# Fitting a helical minibinder to a lipoyl-binding domain

How can a binder grip a surface made mostly of loops, where greasy methionine and proline side chains lie beside acidic groups and exposed backbone? It has to cover the nonpolar atoms without leaving the polar ones short of partners. That is the problem posed by this site on a lipoyl-binding domain-containing protein from Alphaproteobacteria.

Target sequence, possibly one domain of the protein: MADVHVAEELWSTGMLPEGILERWFVADGARVRAGEAVAAVRIGEALHDIAAPTGGHLTVLAPVNELVDPGCIIAEVHA

Starting minibinder, 85 residues: SFREYLRSLERSLRRALRARSEEEVQEIFKEMLRESLDVLKSIKGSSREARRLKEEVRREKRKTARKFEKIAERLRREAARRARQ

In silico complex, binder last:
Amino acid sequence: MADVHVAEELWSTGMLPEGILERWFVADGARVRAGEAVAAVRIGEALHDIAAPTGGHLTVLAPVNELVDPGCIIAEVHA
Amino acid sequence: SFREYLRSLERSLRRALRARSEEEVQEIFKEMLRESLDVLKSIKGSSREARRLKEEVRREKRKTARKFEKIAERLRREAARRARQ
Repeated sequence: MADVHVAEELWSTGMLPEGILERWFVADGARVRAGEAVAAVRIGEALHDIAAPTGGHLTVLAPVNELVDPGCIIAEVHA
Repeated sequence: SFREYLRSLERSLRRALRARSEEEVQEIFKEMLRESLDVLKSIKGSSREARRLKEEVRREKRKTARKFEKIAERLRREAARRARQ
């Protein structure tokens, strides 16, 4: 099992306290490949794709429109 | 506790006010964000009370972030003035 993190590095400029989960590209339970973009997170005006760290079946933890903090987990991938 | 969190925010802000560069303010800000995430993770459950407490933590984080931005703006203006000399 691997966690899908929203990297702290995405908050590299500005004093932005959080982001928003804008959309999911895959369904809850979907099979994903390592490196596949699975969600988009908005931080300020920028939209960032979040990639699956490994292949497997993805379980969604953060719904669309939920606030995301730097380093938080938005999904799990189960081999 | 929430009271300990508020004190940590105050400490972070005091450090930022003493910072000499925007880069230093950004580093302190990132530390504050990590501390805030730890606090949010420590609030267990999905109850109404847990959600309200998380909302309070996020509210205070946002207030503090606005103060950090004002400090960063001041330091940017000071740096621009020095560059013209």

The binder faces the site with helices 2 and 3. Each step makes one substitution in the best design so far and is compared with that design. All structures and binding outcomes here are computed predictions, not measurements.

## Step 1: Q26R

What happens when arginine replaces the binder's Gln26, on helix 2?

Result: Computed binding stays about the same. Glutamine hydrogen-bonds to the backbone of target Gly14 and rests against Met15. Arginine bonds to the target backbone at Ser12 and Gly14 and leans on Thr13 instead. Elsewhere, packing against target Pro70 and Glu8 is lost, perhaps offsetting any gain. Gln26 stays.

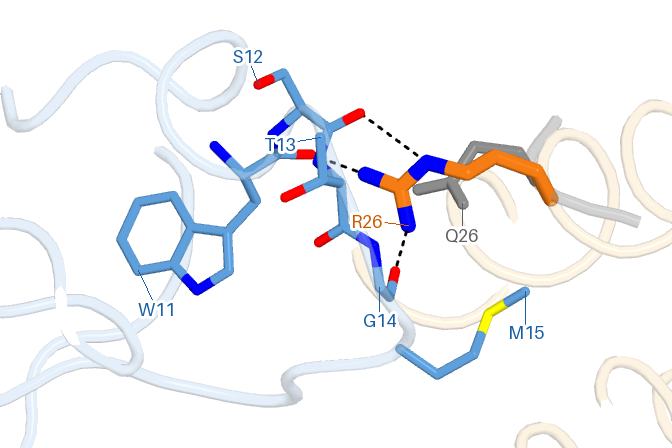
Q26R beside target Trp11 through Met15, with the old side chain gray, the new one orange and target residues blue. These views use one predicted model apiece and draw its polar contacts as dashes; the text follows the consensus of the predictions, so the two can differ.

## Step 2: K30M

How does methionine fare in place of the binder's Lys30, on helix 2?

Result: K30M is predicted to boost binding greatly. Lysine only grazes target Trp11 and Ser12, whereas methionine settles against Trp11 and Pro70, whose rings probably favor an uncharged, flexible neighbor. Binder Arg58 also gains a salt bridge to target Glu18, while binder Leu37 leaves target Gly71. K30M is carried forward.

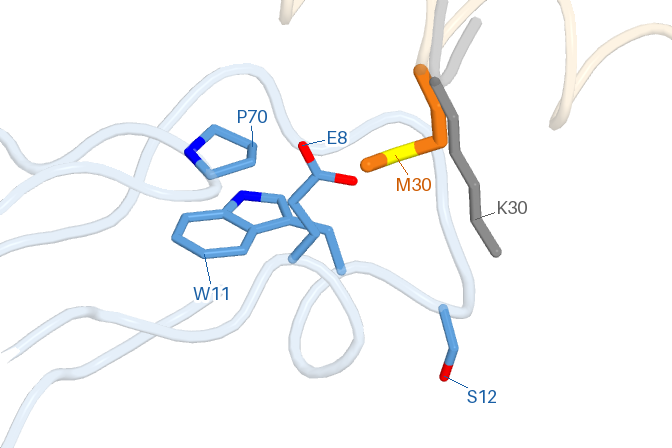
K30M with target Glu8, Trp11, Ser12 and Pro70.

## Step 3: R34D

What follows when the binder's Arg34, on helix 2, becomes aspartate?

Result: The variant is predicted to bind far worse. Arginine lies against target Glu8 and forms a salt bridge with it. Aspartate would bring a like charge to that acid, and the model finds no reliable placement for the variant. Arg34 is retained.

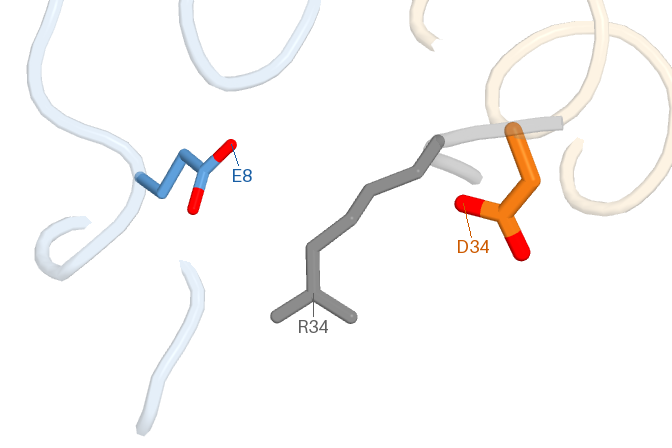
R34D near target Glu8.

## Step 4: R34K

What does lysine do at the same position?

Result: Computed binding goes down. Lysine keeps the salt bridge to target Glu8 but not the packing, and binder Arg62 stops packing against target Glu18. Arginine's broad, flat tip seems to offer something beyond charge, and it stays.

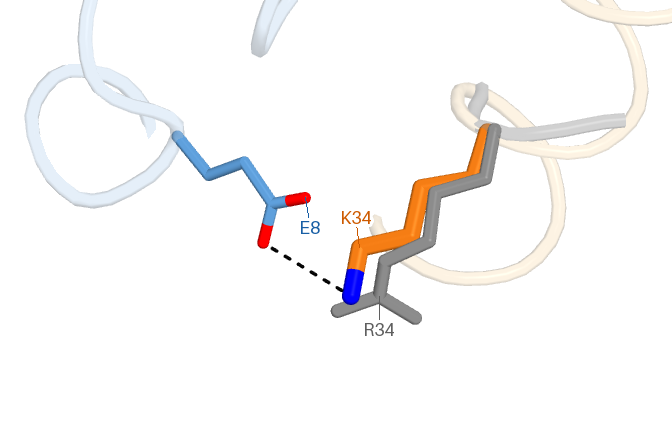
R34K near target Glu8.

## Step 5: F68V

On helix 3, how does valine compare with the binder's Phe68?

Result: F68V is predicted to diminish binding sharply. The phenylalanine ring presses on target Met15, which short, branched valine probably cannot reach. No dependable bound structure emerges, and Phe68 remains.

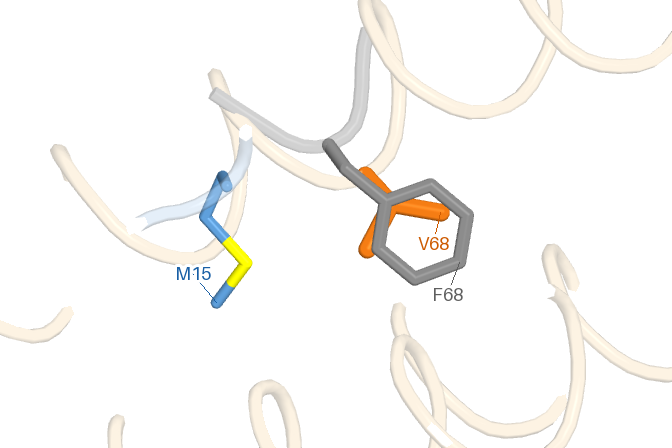
F68V beside target Met15.

## Step 6: R62V

What if the binder's Arg62, on helix 3, becomes valine?

Result: This design is predicted to bind much more weakly. Arginine lies along target Pro17 and Glu18 and pairs with the latter's charge. Valine has neither the length nor the charge to do so, which may explain why its docking is uncertain. It is set aside.

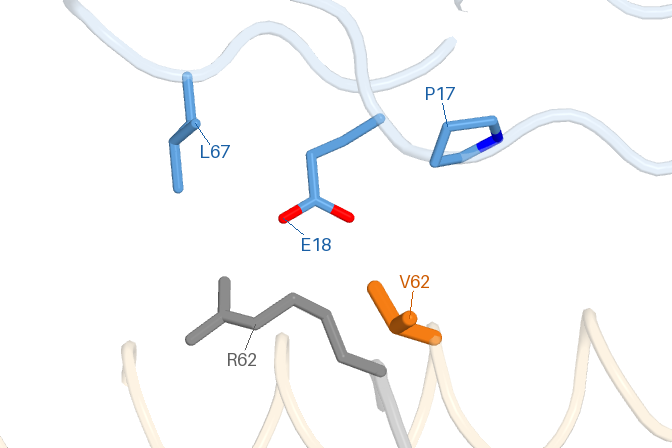
R62V with target Pro17, Glu18 and Leu67.

## Step 7: R62P

And what if that arginine becomes proline?

Result: Computed binding goes down steeply, with no trustworthy arrangement of the complex. Proline cannot form the salt bridge to target Glu18 and may also distort helix 3, although the valine result suggests that losing arginine is damaging enough. Arg62 stays.

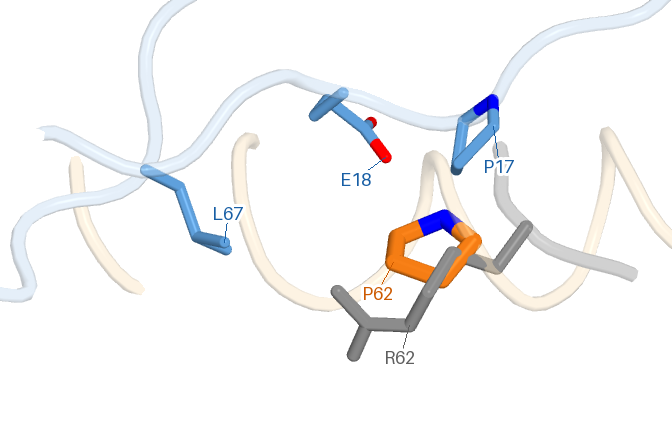
R62P with target Pro17, Glu18 and Leu67.

## Step 8: K61N

How does asparagine serve in place of the binder's Lys61, on helix 3?

Result: The variant is predicted to bind far worse. Lysine touches target Pro17, hydrogen-bonds to its backbone and forms salt bridges with Glu18 and Asp69. Shorter, neutral asparagine is unlikely to span these partners, and its placement is unresolved. Lys61 is kept.

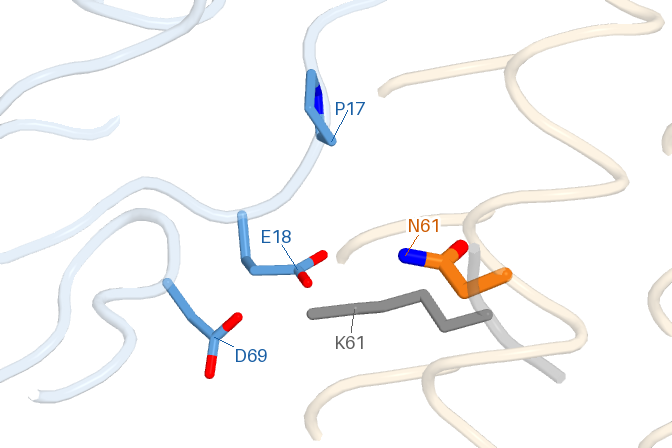
K61N among target Pro17, Glu18 and Asp69.

## Step 9: Q26W

What comes of putting tryptophan at binder position 26?

Result: Q26W is predicted to diminish binding severely. In the best design so far, Gln26 hydrogen-bonds to the backbone of target Trp11 and Gly14 and contacts Met15. A bulky, rigid ring probably fits poorly against this loop. The variant has no convincing bound model and is dropped.

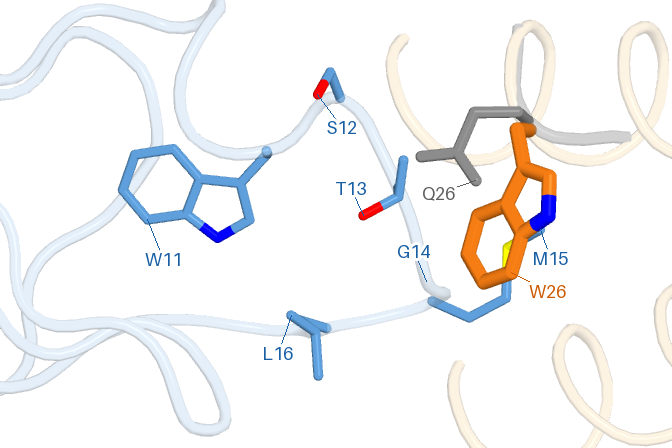
Q26W laid onto the earlier design's pose, with target Trp11 through Leu16.

## Step 10: R58E

What is the effect of reversing the charge of the binder's Arg58, on helix 3?

Result: Computed binding goes down a long way. Arginine forms salt bridges with target Glu18 and Asp69 and rests on Leu67. Glutamate would presumably repel those acids, though the variant cannot be placed with confidence. Arg58 remains.

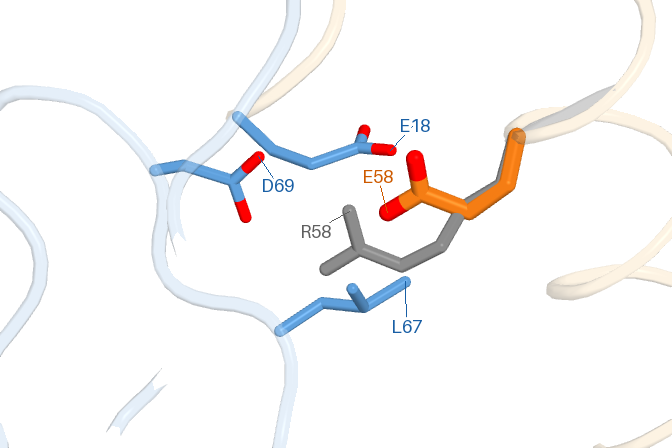
R58E overlaid on the earlier design's pose, with target Glu18, Leu67 and Asp69.

## Step 11: F29V

How does the binder respond when Phe29, on helix 2, becomes valine?

Result: It is predicted to bind much more weakly, and its position on the target becomes uncertain. Phenylalanine covers target Met15 and Leu16. Valine is also hydrophobic, so size and shape are the likely difference. Phe29 stays.

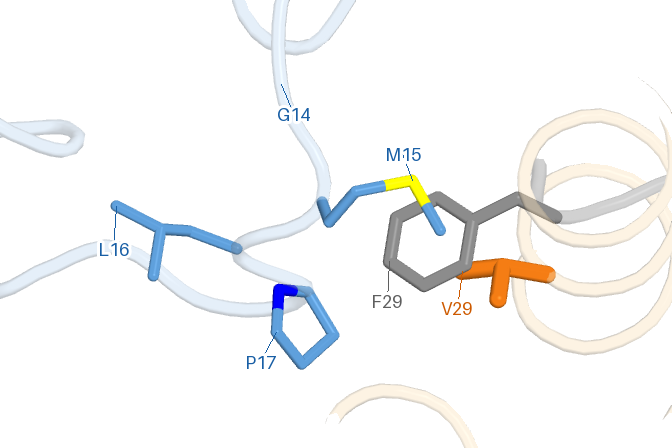
F29V beside target Gly14 through Pro17.

## Step 12: K61H

What does histidine offer in place of binder Lys61?

Result: K61H is predicted to diminish binding greatly, and it yields no reliable complex. Like asparagine, histidine lacks lysine's reach, and it is mostly uncharged at neutral pH. The site formed by target Glu18, Asp69 and the Pro17 backbone appears to need a long cation. Lysine is retained.

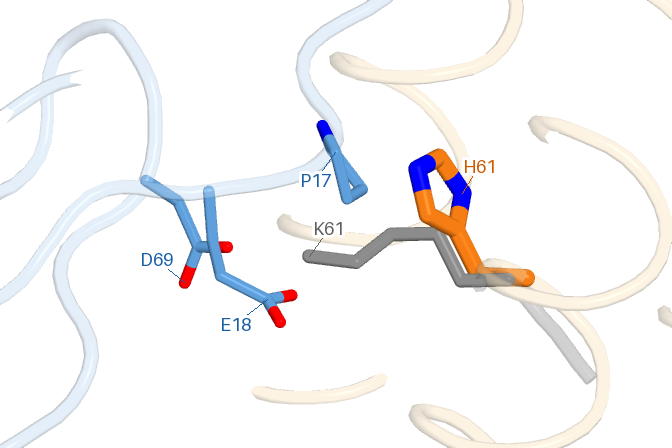
K61H laid onto the earlier design's pose, with target Pro17, Glu18 and Asp69.

## Step 13: A65G

What happens when the binder's Ala65, on helix 3, becomes glycine?

Result: The design is predicted to bind far worse. Alanine's methyl group sits against target Pro17. Glycine removes that group and tends to loosen helices, and either effect could explain why no clear binding mode appears. Ala65 is kept.

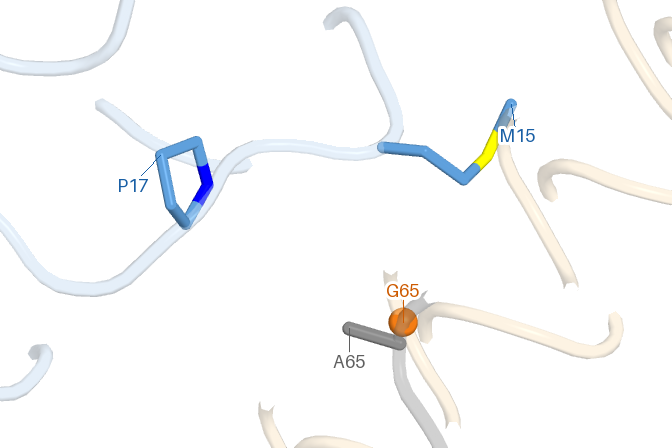
A65G with target Met15 and Pro17.

## Step 14: R34E

How does glutamate compare with the binder's Arg34?

Result: Computed binding goes down. The salt bridge and packing with target Glu8 disappear, and glutamate finds no lasting partner. Binder Gln26 also loses its hydrogen bond to target Gly14. The contacts do not explain why this costs less than aspartate. Arg34 stays.

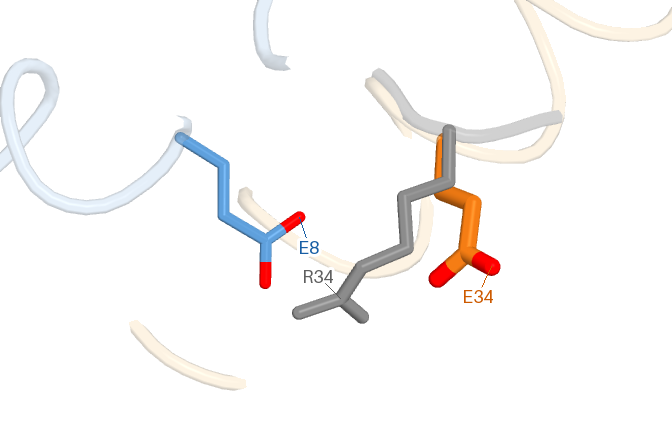
R34E near target Glu8.

## Step 15: R58M

What if methionine takes the place of binder Arg58?

Result: The variant is predicted to bind much more weakly, with no settled docking. Methionine might still touch target Leu67, but it cannot form salt bridges with Glu18 and Asp69. Together with R58E, this suggests that positive charge matters here. Arginine remains.

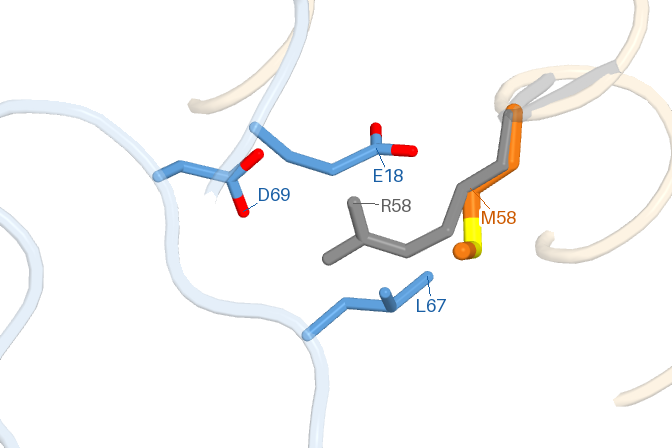
R58M overlaid on the earlier design's pose, with target Glu18, Leu67 and Asp69.

## Step 16: V25W

On helix 2, what does exchanging the binder's Val25 for tryptophan do?

Result: Computed binding goes down sharply. Valine fits against target Met15, which several other binder side chains also surround. Tryptophan may overcrowd this cluster, although there is no dependable structure to show it. Val25 is kept.

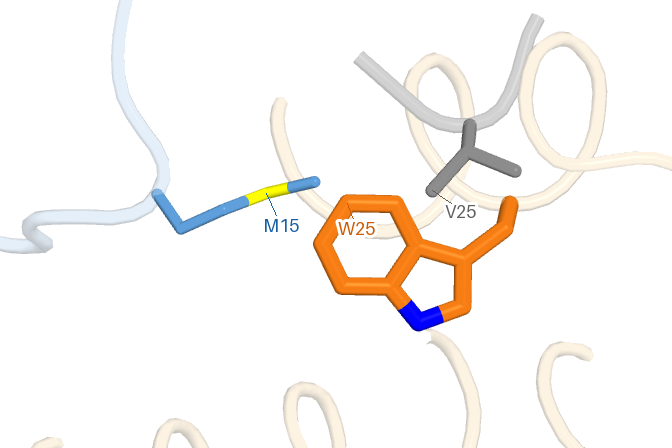
V25W beside target Met15.

## Step 17: Q26R

How does arginine fare at binder position 26 now that Met30 is present?

Result: The design is predicted to bind more tightly. Arginine preserves glutamine's backbone hydrogen bonds to target Trp11 and Gly14 and its contact with Met15. It adds a bond to the target's Ser12 backbone and lies along Ser12 and Thr13. Binder Glu69 also gains a hydrogen bond to the backbone of target Met15.

Only K30M distinguishes this variant from that of step 1, so methionine, one helical turn away, may position the loop for arginine. Q26R is carried forward.

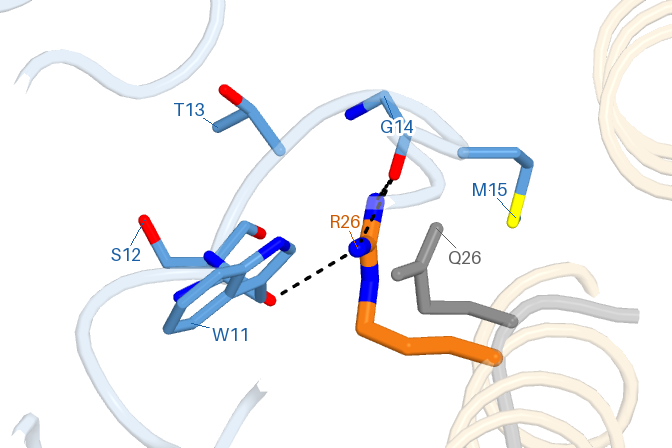
Q26R with target Trp11, Ser12, Thr13, Gly14 and Met15.

## Step 18: A72R

What follows when the binder's Ala72, on helix 3, becomes arginine?

Result: A72R is predicted to diminish binding. Either side chain touches target Met15, but arginine gains no charged partner, and binder Arg26 loses its hydrogen bond to target Ser12. The extra bulk may nudge the loop. Ala72 stays.

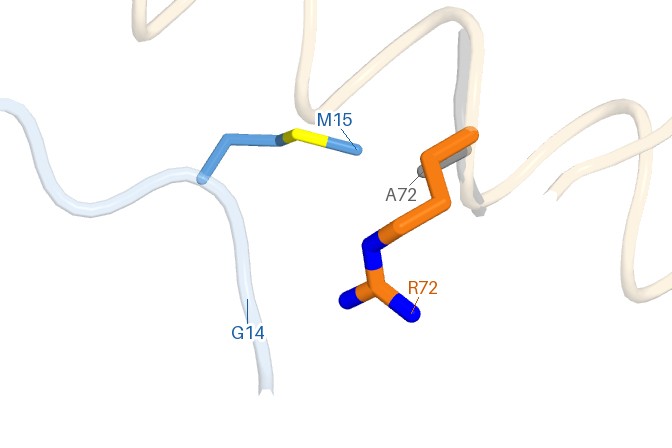
A72R beside target Gly14 and Met15.

## Step 19: L37R

What does arginine do in place of the binder's Leu37, on helix 2?

Result: Computed binding goes up. Leucine rests on target Asp69 and Cys72. Arginine gives up Cys72 but keeps Asp69, adding a salt bridge to target Glu8 and a hydrogen bond to the Pro70 backbone. A long chain with a charged tip seems better matched to this acidic patch. L37R is kept.

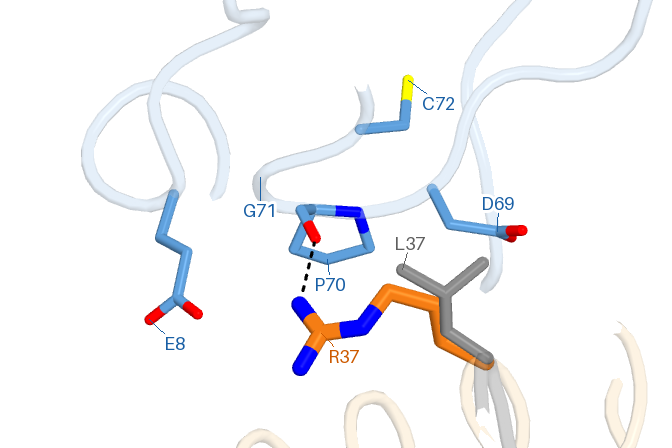
L37R with target Glu8 and Asp69 through Cys72.

## K30M/Q26R/L37R

The best design overall carries K30M/Q26R/L37R. It is predicted to bind far better than the start, and its interface is modeled with confidence.

Final sequence: SFREYLRSLERSLRRALRARSEEEVREIFMEMLRESRDVLKSIKGSSREARRLKEEVRREKRKTARKFEKIAERLRREAARRARQ

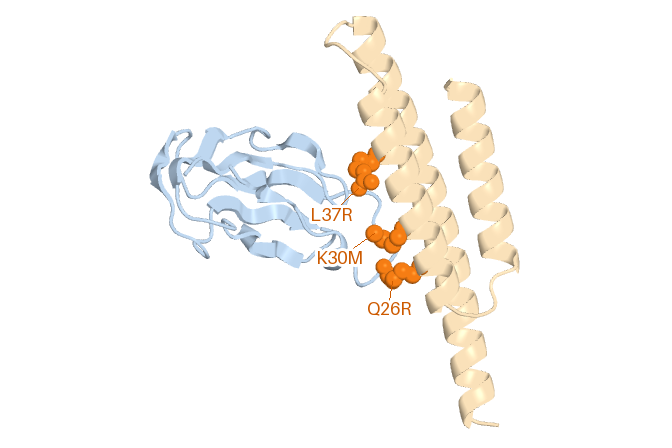
The whole final complex, with the target pale blue, the binder pale orange and the side chains changed by K30M/Q26R/L37R as orange spheres.

## What this target wants from a binder

The predictions favor a closely fitted nonpolar center. Binder Val25, Phe29, Phe68 and Ala72 gather around target Met15, while binder Ala65 meets target Pro17 and binder Met30 covers target Trp11 and Pro70. Size appears to matter in both directions: positions 29 and 68 prefer aromatic rings to valine, whereas 25 and 72 prefer their compact side chains to the large ones tried.

Around that center, the predictions favor long, positive side chains with specific partners. Binder Arg58, Lys61 and Arg62 engage the acidic patch of target Glu18 and Asp69, and binder Arg34 and Arg37 pair with target Glu8. With Met30 present, binder Arg26 suits the target backbone around Gly14.

The substitutions to avoid, by these predictions, are acids at binder positions 34 and 58, lysine at 34, neutral residues at 58, 61 and 62, tryptophan at 25 or 26, glycine at 65, and arginine at 72, where its charge finds no partner on the target.